# Side-chain swaps in a nanobody against a four helix bundle protein

The target is a four helix bundle protein from a Myxococcales bacterium.

Target sequence, possibly one domain of the protein: MSLRIQTTALEVISLLRPLMPRLRRFDSSLANQIARSASSVALNIGEGEHSSGGTRRQRYLSAAGSANETCSALKVALAWGYLQRQDCEVLFQRLDHILAVLWKLTRTA

Starting nanobody, numbered sequentially along the chain: QVQLQESGGGLVQPGGSLRLSCSASGSKKIPNMMGWYRQALGKQRELVANINPKGYTNYIDSVKGRFTISRDNAKNMVYLQMNSLKPEDTAVYFCNAKNAIGSNRSLIEQYWGQGTQVTVSS

Folding the sequences together gives this model.
């Protein structure tokens, strides 16, 4: 059940793909930041999956950091007008879900 | 400080055309983004079109093929040519300009014009 968030992270990348040409035309640095941080979410979840203890927790915390970075960068894109609100609604929903699950996986009892 | 002045609004019949103009003053550099937003009565302000200094444009779907945004960087002017106007295009149209604060493009300063009314009715 927690591994479903790696599938969700890949869905985020799929949703970003059609937006990337427009983002690159307006702001290639921001576009690259979004691409890197979104990929990092999936990669860190995958590494955490095959790790344990503190190493797993560190990987999941890194994934959460990358998901937050992706959200923040998308908000910057909205503020500039590179993207419209409707372009990002499903993206934010998926990222919020990933963050909620990662918080649950990384909280201390 | 950027001051924005719109002109070109008015009353037009369906199928007609209008050209909105916006002048930007009070800044030596070209704004990083300029565009047009609109607000219909009782609705939230929405993006219509924007354009960057290189001439790349973005439009909402409902105006694609009918509206054209353009700019004259030398004069700090932006234009919105509105063709095939429909009653649903009725709104106050606002010019908008955005600049980065310093070198950090995540910190944005934006400016609005006073708005110009566009009314499309038979």

None of these binders has been made or assayed, so all structures and effects on binding are computed predictions.

Round 1. The binder takes N32A in CDR1 and Y56F in CDR2, and predicted binding is essentially unchanged. A32 lies against target W80, as the asparagine does, and F56 keeps the tyrosine's contact with target R25. Neither the amide nor the hydroxyl that is removed forms a hydrogen bond to the target, which may explain why their loss is tolerated. The starting design remains the parent sequence, the best so far and the basis for the next swaps.

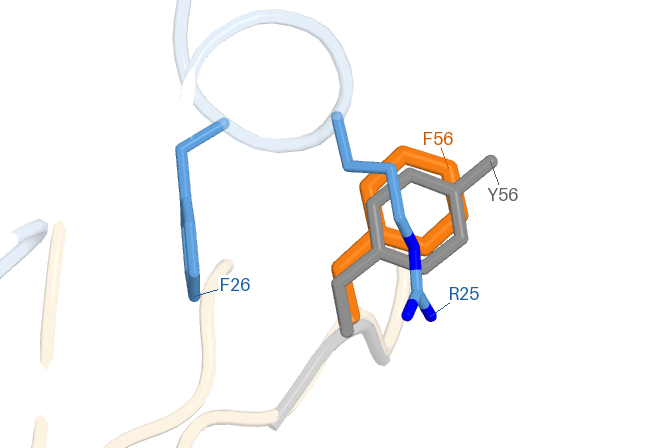
Binder swap Y56F beside target R25 and F26, with the old side chain in gray, the new one in orange and target residues in blue. Each close-up shows one of several predicted models, with close polar atoms joined by dashes; the discussion ignores those that don't recur across predictions.

Round 2. Combining N52R in CDR2 with S106A and I108P in CDR3 makes predicted binding much weaker. In the parent, binder N52 rests against target F26, S106 grazes target V76, and I108 covers target A79 and W80. The variant has no reliable placement on the target, so its contacts cannot be read. Arginine brings length and charge to an aromatic contact, and proline restricts the loop backbone. Either could be responsible, and the whole set is dropped.

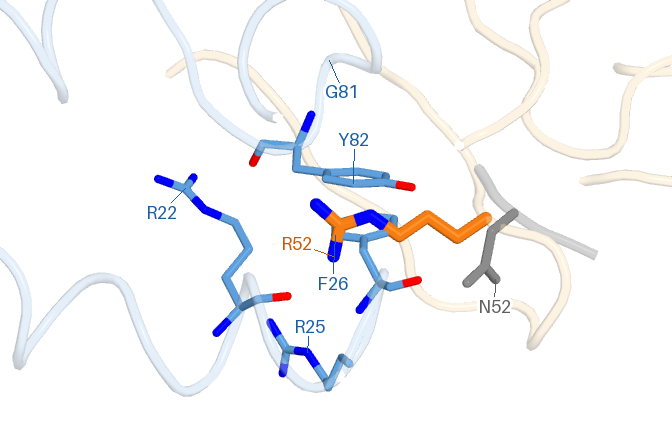
Binder swap N52R, overlaid on the parent's pose, with target R22, R25, F26, G81 and Y82.

Round 3. With M33F alone in CDR1, predicted binding is far weaker. The parent's methionine lies against target F26 and Y82, whereas the variant yields no dependable bound structure. Phenylalanine is also hydrophobic, so the difficulty is probably shape: a flexible, unbranched chain can bend around aromatic neighbors in ways that a rigid ring cannot. M33 stays.

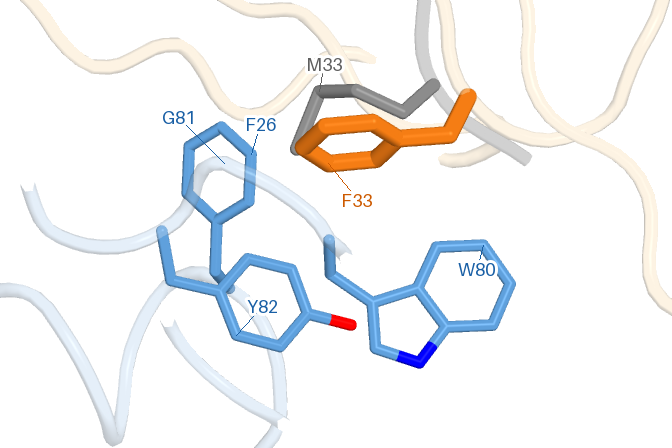
Binder swap M33F among target F26, W80, G81 and Y82.

Round 4. K98W, in CDR3, gives much weaker predicted binding. Binder K98 contacts target A79 and W80 at the end of a helix, probably through the hydrocarbon part of its side chain. With tryptophan there, the complex cannot be modelled with confidence. The broad indole may not fit where the slender lysine does, and the swap also removes a charge. The parent sequence is retained.

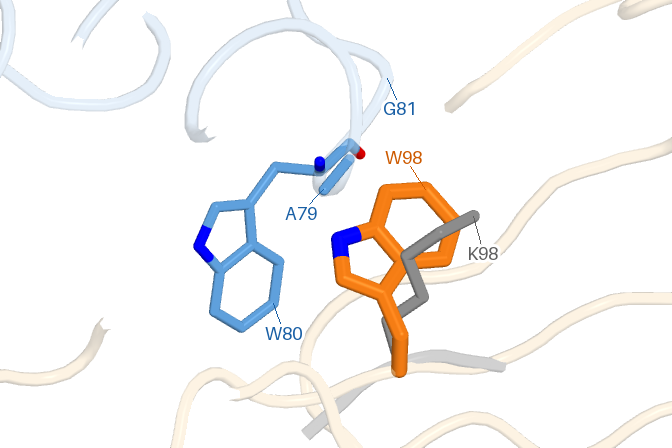
Binder swap K98W, overlaid on the parent's pose, with target A79, W80 and G81.

Round 5. N50H in CDR2 is paired with R105Y in CDR3, and predicted binding weakens sharply. In the parent, binder N50 hydrogen-bonds to the backbone of target G81. Binder R105 forms a salt bridge with target D27, hydrogen-bonds to Y82, and lies against W80 while making a backbone hydrogen bond with it. No credible bound arrangement emerges for the variant. Tyrosine cannot supply the salt bridge, and histidine changes the geometry of the polar group facing G81, but the two effects cannot be separated. Both swaps are discarded.

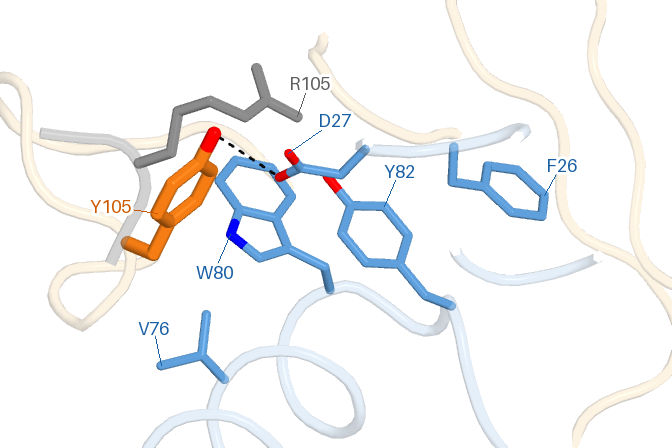
Binder swap R105Y with target F26, D27, V76, W80 and Y82.

Round 6. The swaps are N50Y and T57V in CDR2 and I108Y in CDR3. Predicted binding is much weaker, and the binder's position on the target becomes uncertain. Tyrosines replace both the small amide that bonds to target G81 and the aliphatic chain over target A79 and W80, so crowding at either site is plausible. Binder T57 only brushes target F26, and valine is similar in size, making that swap a less obvious cause. None of them is kept.

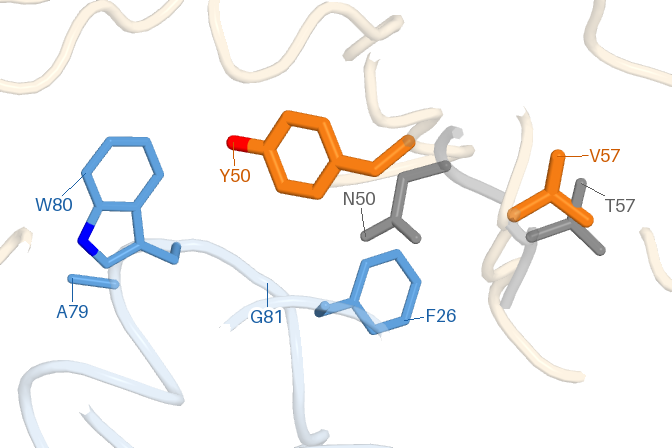
Binder swaps N50Y and T57V near target F26, A79, W80 and G81.

Round 7. M33W is introduced by itself in CDR1 and leaves predicted binding far weaker. The methionine's contacts with target F26 and Y82 give way to a complex that cannot be reliably resolved. Both phenylalanine and tryptophan now have this effect as single swaps, which supports the inference that the site needs an adaptable side chain more than extra hydrophobic area. The parent is unchanged.

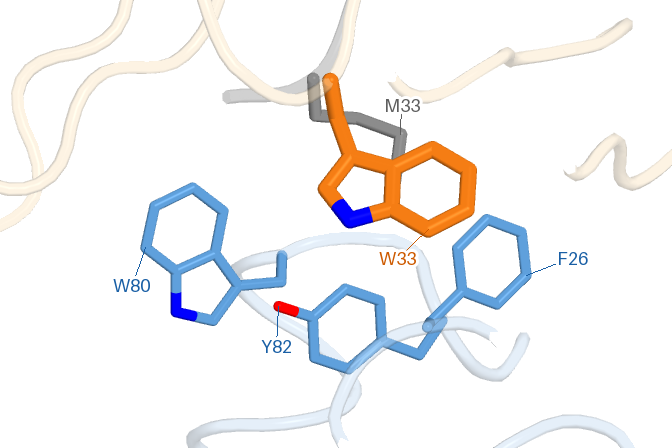
Binder swap M33W, overlaid on the parent's pose, with target F26, W80 and Y82.

Round 8. Two CDR3 swaps, S106F and I108G, together produce much weaker predicted binding. Phenylalanine puts a large ring where the binder's serine only skims target V76. Glycine removes the side chain that covers target A79 and W80 and also loosens the backbone. With no trustworthy model of the bound variant, crowding at 106 and lost packing at 108 both remain possible explanations. Neither swap goes forward.

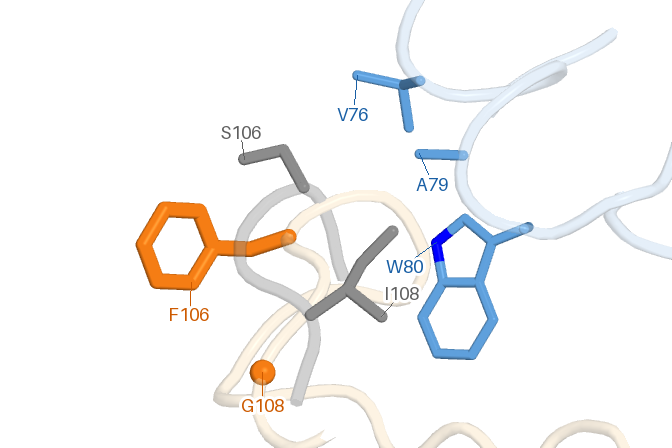
Binder swaps I108G and S106F, overlaid on the parent's pose, with target V76, A79 and W80.

Round 9. When M33I in CDR1 is combined with R105Y and S106A in CDR3, predicted binding is again far weaker. The variant finds no well-defined position on the target. Isoleucine branches close to the backbone and may not follow methionine's path to target F26 and Y82, while tyrosine gives up the charge that pairs with target D27. Binder S106 has only marginal contact with target V76 to lose. No swap can be singled out, and the starting design is still the parent.

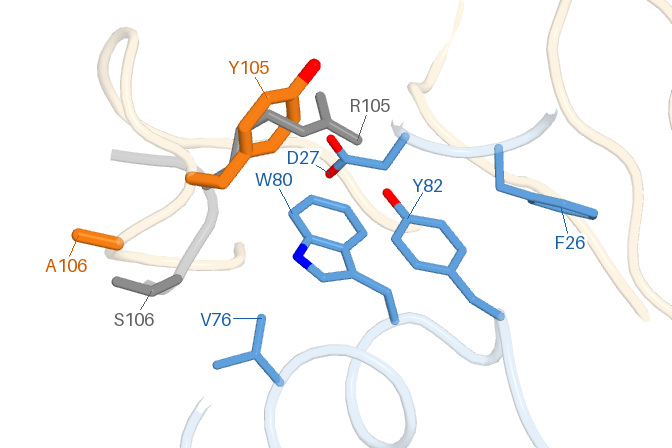
Binder swaps R105Y and S106A with target F26, D27, V76, W80 and Y82.

Round 10. The single CDR1 swap N32E makes predicted binding stronger. Glutamate lies against target W80, just as asparagine does, and no new hydrogen bond or salt bridge appears, so the contacts do not explain the gain. The longer chain or its negative charge may help, whereas alanine, tried alongside Y56F in round 1, brings no evident benefit. The E32 variant becomes the parent sequence.

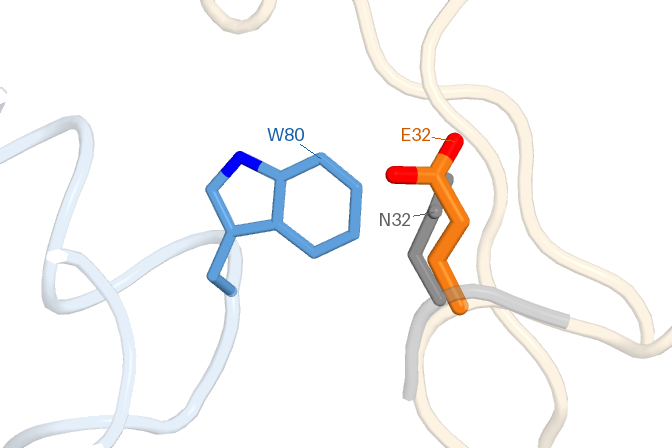
Binder swap N32E next to target W80.

Round 11. For N58R in CDR2, predicted binding is weaker. Binder N58 touches target F26 and hydrogen-bonds to target R22 and the backbones of G81 and Y82. Arginine contacts target R22, F26 and Q84 and forms a salt bridge with D87, but it loses those hydrogen bonds and brings its positive charge close to that of R22. Target Q84 also loses its hydrogen bond to the backbone of binder Y59 and its contact with framework residue I60. These costs appear to outweigh the new salt bridge, and N58 is retained.

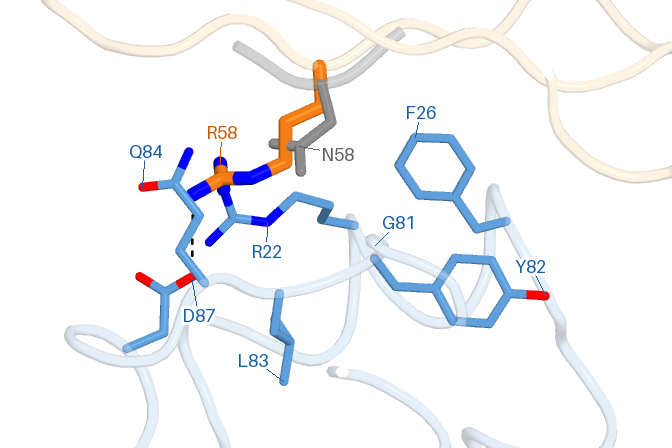
Binder swap N58R with target R22, F26, G81, Y82, L83, Q84 and D87.

Round 12. K98L and N99Y, adjacent in CDR3, lead to weaker predicted binding. Leucine maintains the lysine's contact with target W80, and tyrosine, like the asparagine it replaces, hardly reaches that residue. Elsewhere, target Q84 gains a contact with binder framework residue L47 but loses its hydrogen bond to the Y59 backbone. The added hydrophobic bulk thus finds no new partner. Taken with K98W, this suggests that lysine's slim shape or charge is useful, although N99Y may contribute here. The parent keeps both residues.

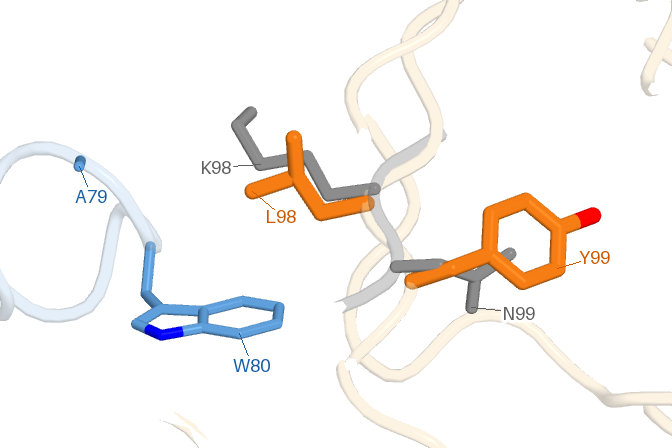
Binder swaps K98L and N99Y beside target A79 and W80.

Round 13. The binder receives N52Y in CDR2 and A100V in CDR3, and its predicted binding is much weaker. In the parent, N52 meets target F26 and A100 meets target W80. Each swap enlarges a small residue that already touches an aromatic ring, and the variant cannot be placed with any certainty. A shortage of room is a reasonable inference, though it could apply to either position. The pair is set aside.

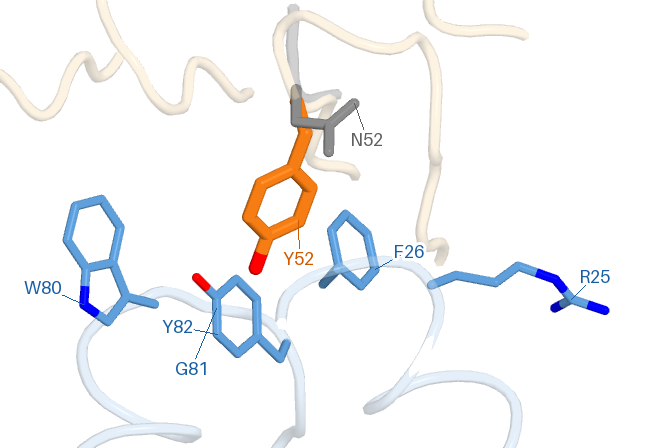
Binder swap N52Y, overlaid on the parent's pose, with target R25, F26, W80, G81 and Y82.

Round 14. E32N restores the original CDR1 residue while P53S alters CDR2, and predicted binding comes out weaker. Binder residue 32 still contacts target W80, and residue 53 has no consistent target contact as either proline or serine. Binder L47 comes against target Q84, but I60 leaves it, and the hydrogen bonds from N58 to the target G81 backbone and from the Y59 backbone to Q84 disappear. The result agrees with the advantage of glutamate in round 10, although P53S may share responsibility. The E32 parent stands.

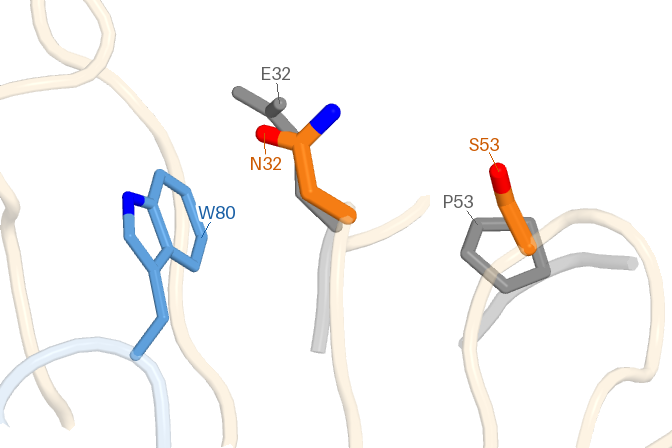
Binder swaps E32N and P53S, shown with target W80.

Round 15. S106A on its own, in CDR3, leaves predicted binding about the same. Alanine makes the same glancing contact with target V76 as serine, so the hydroxyl appears dispensable. This suggests that the losses in rounds 2 and 9 come from the accompanying swaps. With no clear gain, the parent keeps S106.

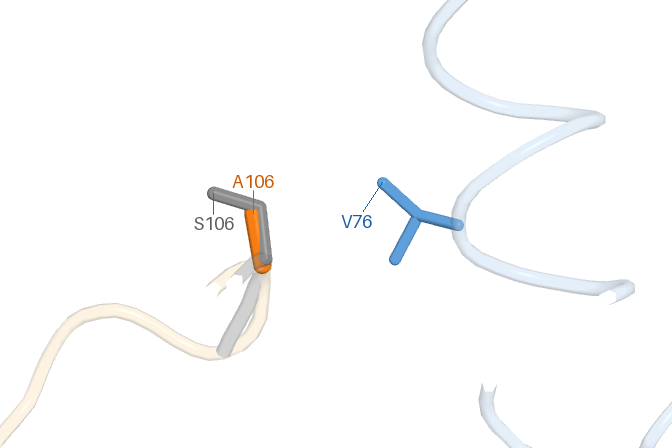
Binder swap S106A near target V76.

Round 16. P53R in CDR2, together with N99Q and I108V in CDR3, yields stronger predicted binding. R53 has no lasting contact with the target, and Q99 stays at the fringe of target W80. V108 preserves the contact with target A79 and W80 using a smaller aliphatic chain, unlike the proline, tyrosine and glycine tried earlier. Binder L47 gains contact with target Q84, and N58 now rests against target R22. However, the hydrogen bonds from N58 to target R22 and G81 are lost, as is the one from the Y59 backbone to Q84. These shifts do not readily account for the gain, and no single swap can be credited. All three enter the parent sequence.

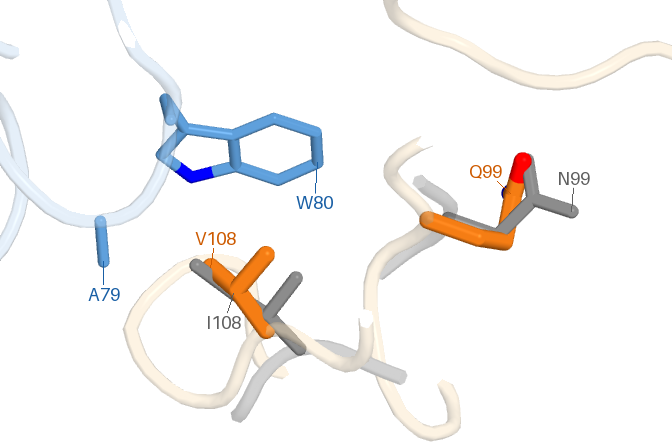
Binder swaps I108V and N99Q beside target A79 and W80.

Round 17. Predicted binding becomes stronger with Y56A in CDR2 and S106A in CDR3. The binder's tyrosine contacts target R25, whereas the alanine contacts both R25 and F26, and binder N52 gains a hydrogen bond to the F26 backbone. Residue 106 still only grazes target V76. Removing the ring may let CDR2 settle closer to the helix, which would fit the lack of change in round 1, where Y56F preserves a ring. Since S106A is neutral in an earlier parent, Y56A is the likelier source of the gain, though it is not tested alone. Both swaps are carried forward.

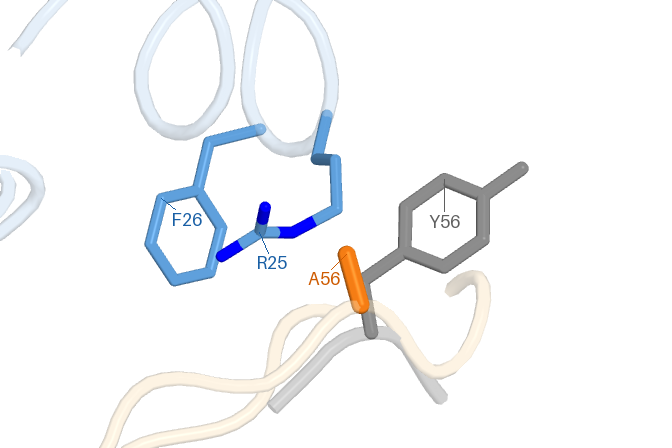
Binder swap Y56A with target R25 and F26.

Round 18. M33Y in CDR1, N52K in CDR2 and R105F in CDR3 together make predicted binding far weaker. In the parent, binder M33 lies against target F26, W80 and Y82, and N52 both touches F26 and bonds to its backbone. Binder R105 still ties together target D27, W80 and Y82. The variant has no convincing bound structure. It combines a ring at 33, a long charged chain at 52 and the loss of the D27 salt bridge, any of which might suffice. The parent sequence is kept.

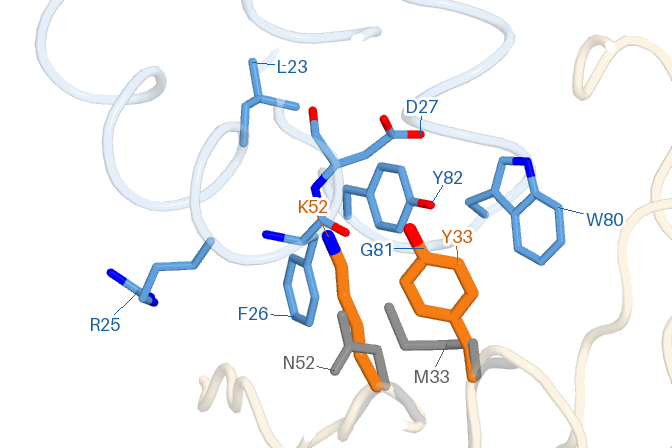
Binder swaps M33Y and N52K, overlaid on the parent's pose, with target L23, R25, F26, D27, W80, G81 and Y82.

Round 19. N58R is applied to CDR2 of the current parent, and predicted binding is much weaker. Asparagine and arginine both contact target R22 and F26. Arginine again forms a salt bridge with target D87 and again approaches the like charge of R22. This time N58 has no hydrogen bonds to the target to lose, so repulsion from R22, perhaps with crowding, is the explanation that best fits both attempts. The swap is not adopted.

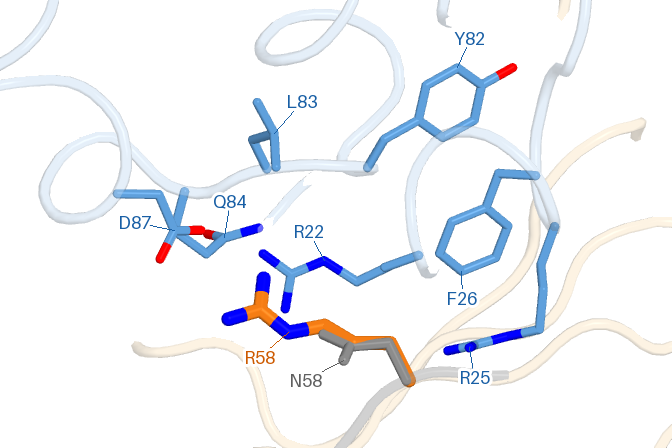
Binder swap N58R with target R22, R25, F26, Y82, L83, Q84 and D87.

The best design overall comes from round 17 and carries N32E, P53R, Y56A, N99Q, S106A and I108V. Its predicted binding is much stronger than that of the starting nanobody, and its interface is modelled with confidence.

Final sequence: QVQLQESGGGLVQPGGSLRLSCSASGSKKIPEMMGWYRQALGKQRELVANINRKGATNYIDSVKGRFTISRDNAKNMVYLQMNSLKPEDTAVYFCNAKQAIGSNRALVEQYWGQGTQVTVSS

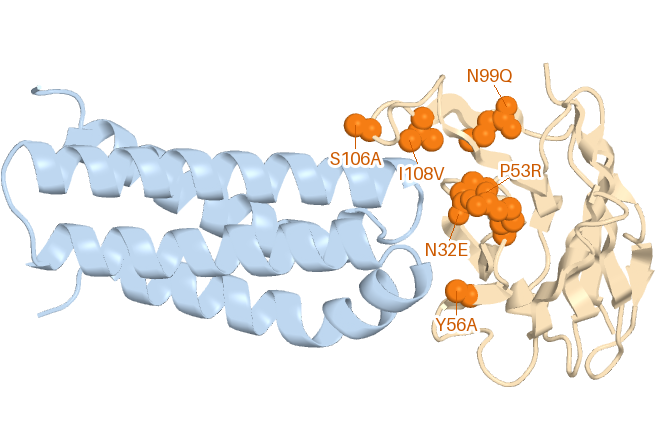
The whole final complex, with the target in pale blue, the binder in pale orange and the side chains that differ from the start as orange spheres.

The predictions favor a binder that fits small or flexible side chains around the target's aromatic F26, W80 and Y82. Binder M33 reaches all of these, and methionine is preferred there over the rings tried. Target W80 is also flanked by binder E32, K98, A100 and V108, the last extending to A79. Glutamate is favored over asparagine at 32, a slender lysine suits 98, and compact aliphatic residues are compatible with 100 and 108.

Along target R22, R25 and F26, the predictions favor a compact CDR2, with alanine at 56 and asparagine at 52 and 58. Binder N52 hydrogen-bonds to the target F26 backbone, and the binder T57 backbone bonds to target R25. At the target's loops, binder N50 bonds to the G81 backbone, framework L47 meets Q84, and R105 pairs with D27 while also engaging Y82 and the neighboring W80. The case for keeping N50, N52 and R105 rests on these contacts and on combined swaps, since none is changed alone.

The clearest things to avoid are aromatic rings at binder 33, tryptophan at 98, and arginine at 58, where a salt bridge to target D87 comes with a positive charge beside R22. Larger residues at 50, 52 and 100, an aromatic residue at 105 or 106, and proline, glycine or tyrosine at 108 are also suspect, as they appear only in combinations with much weaker predicted binding.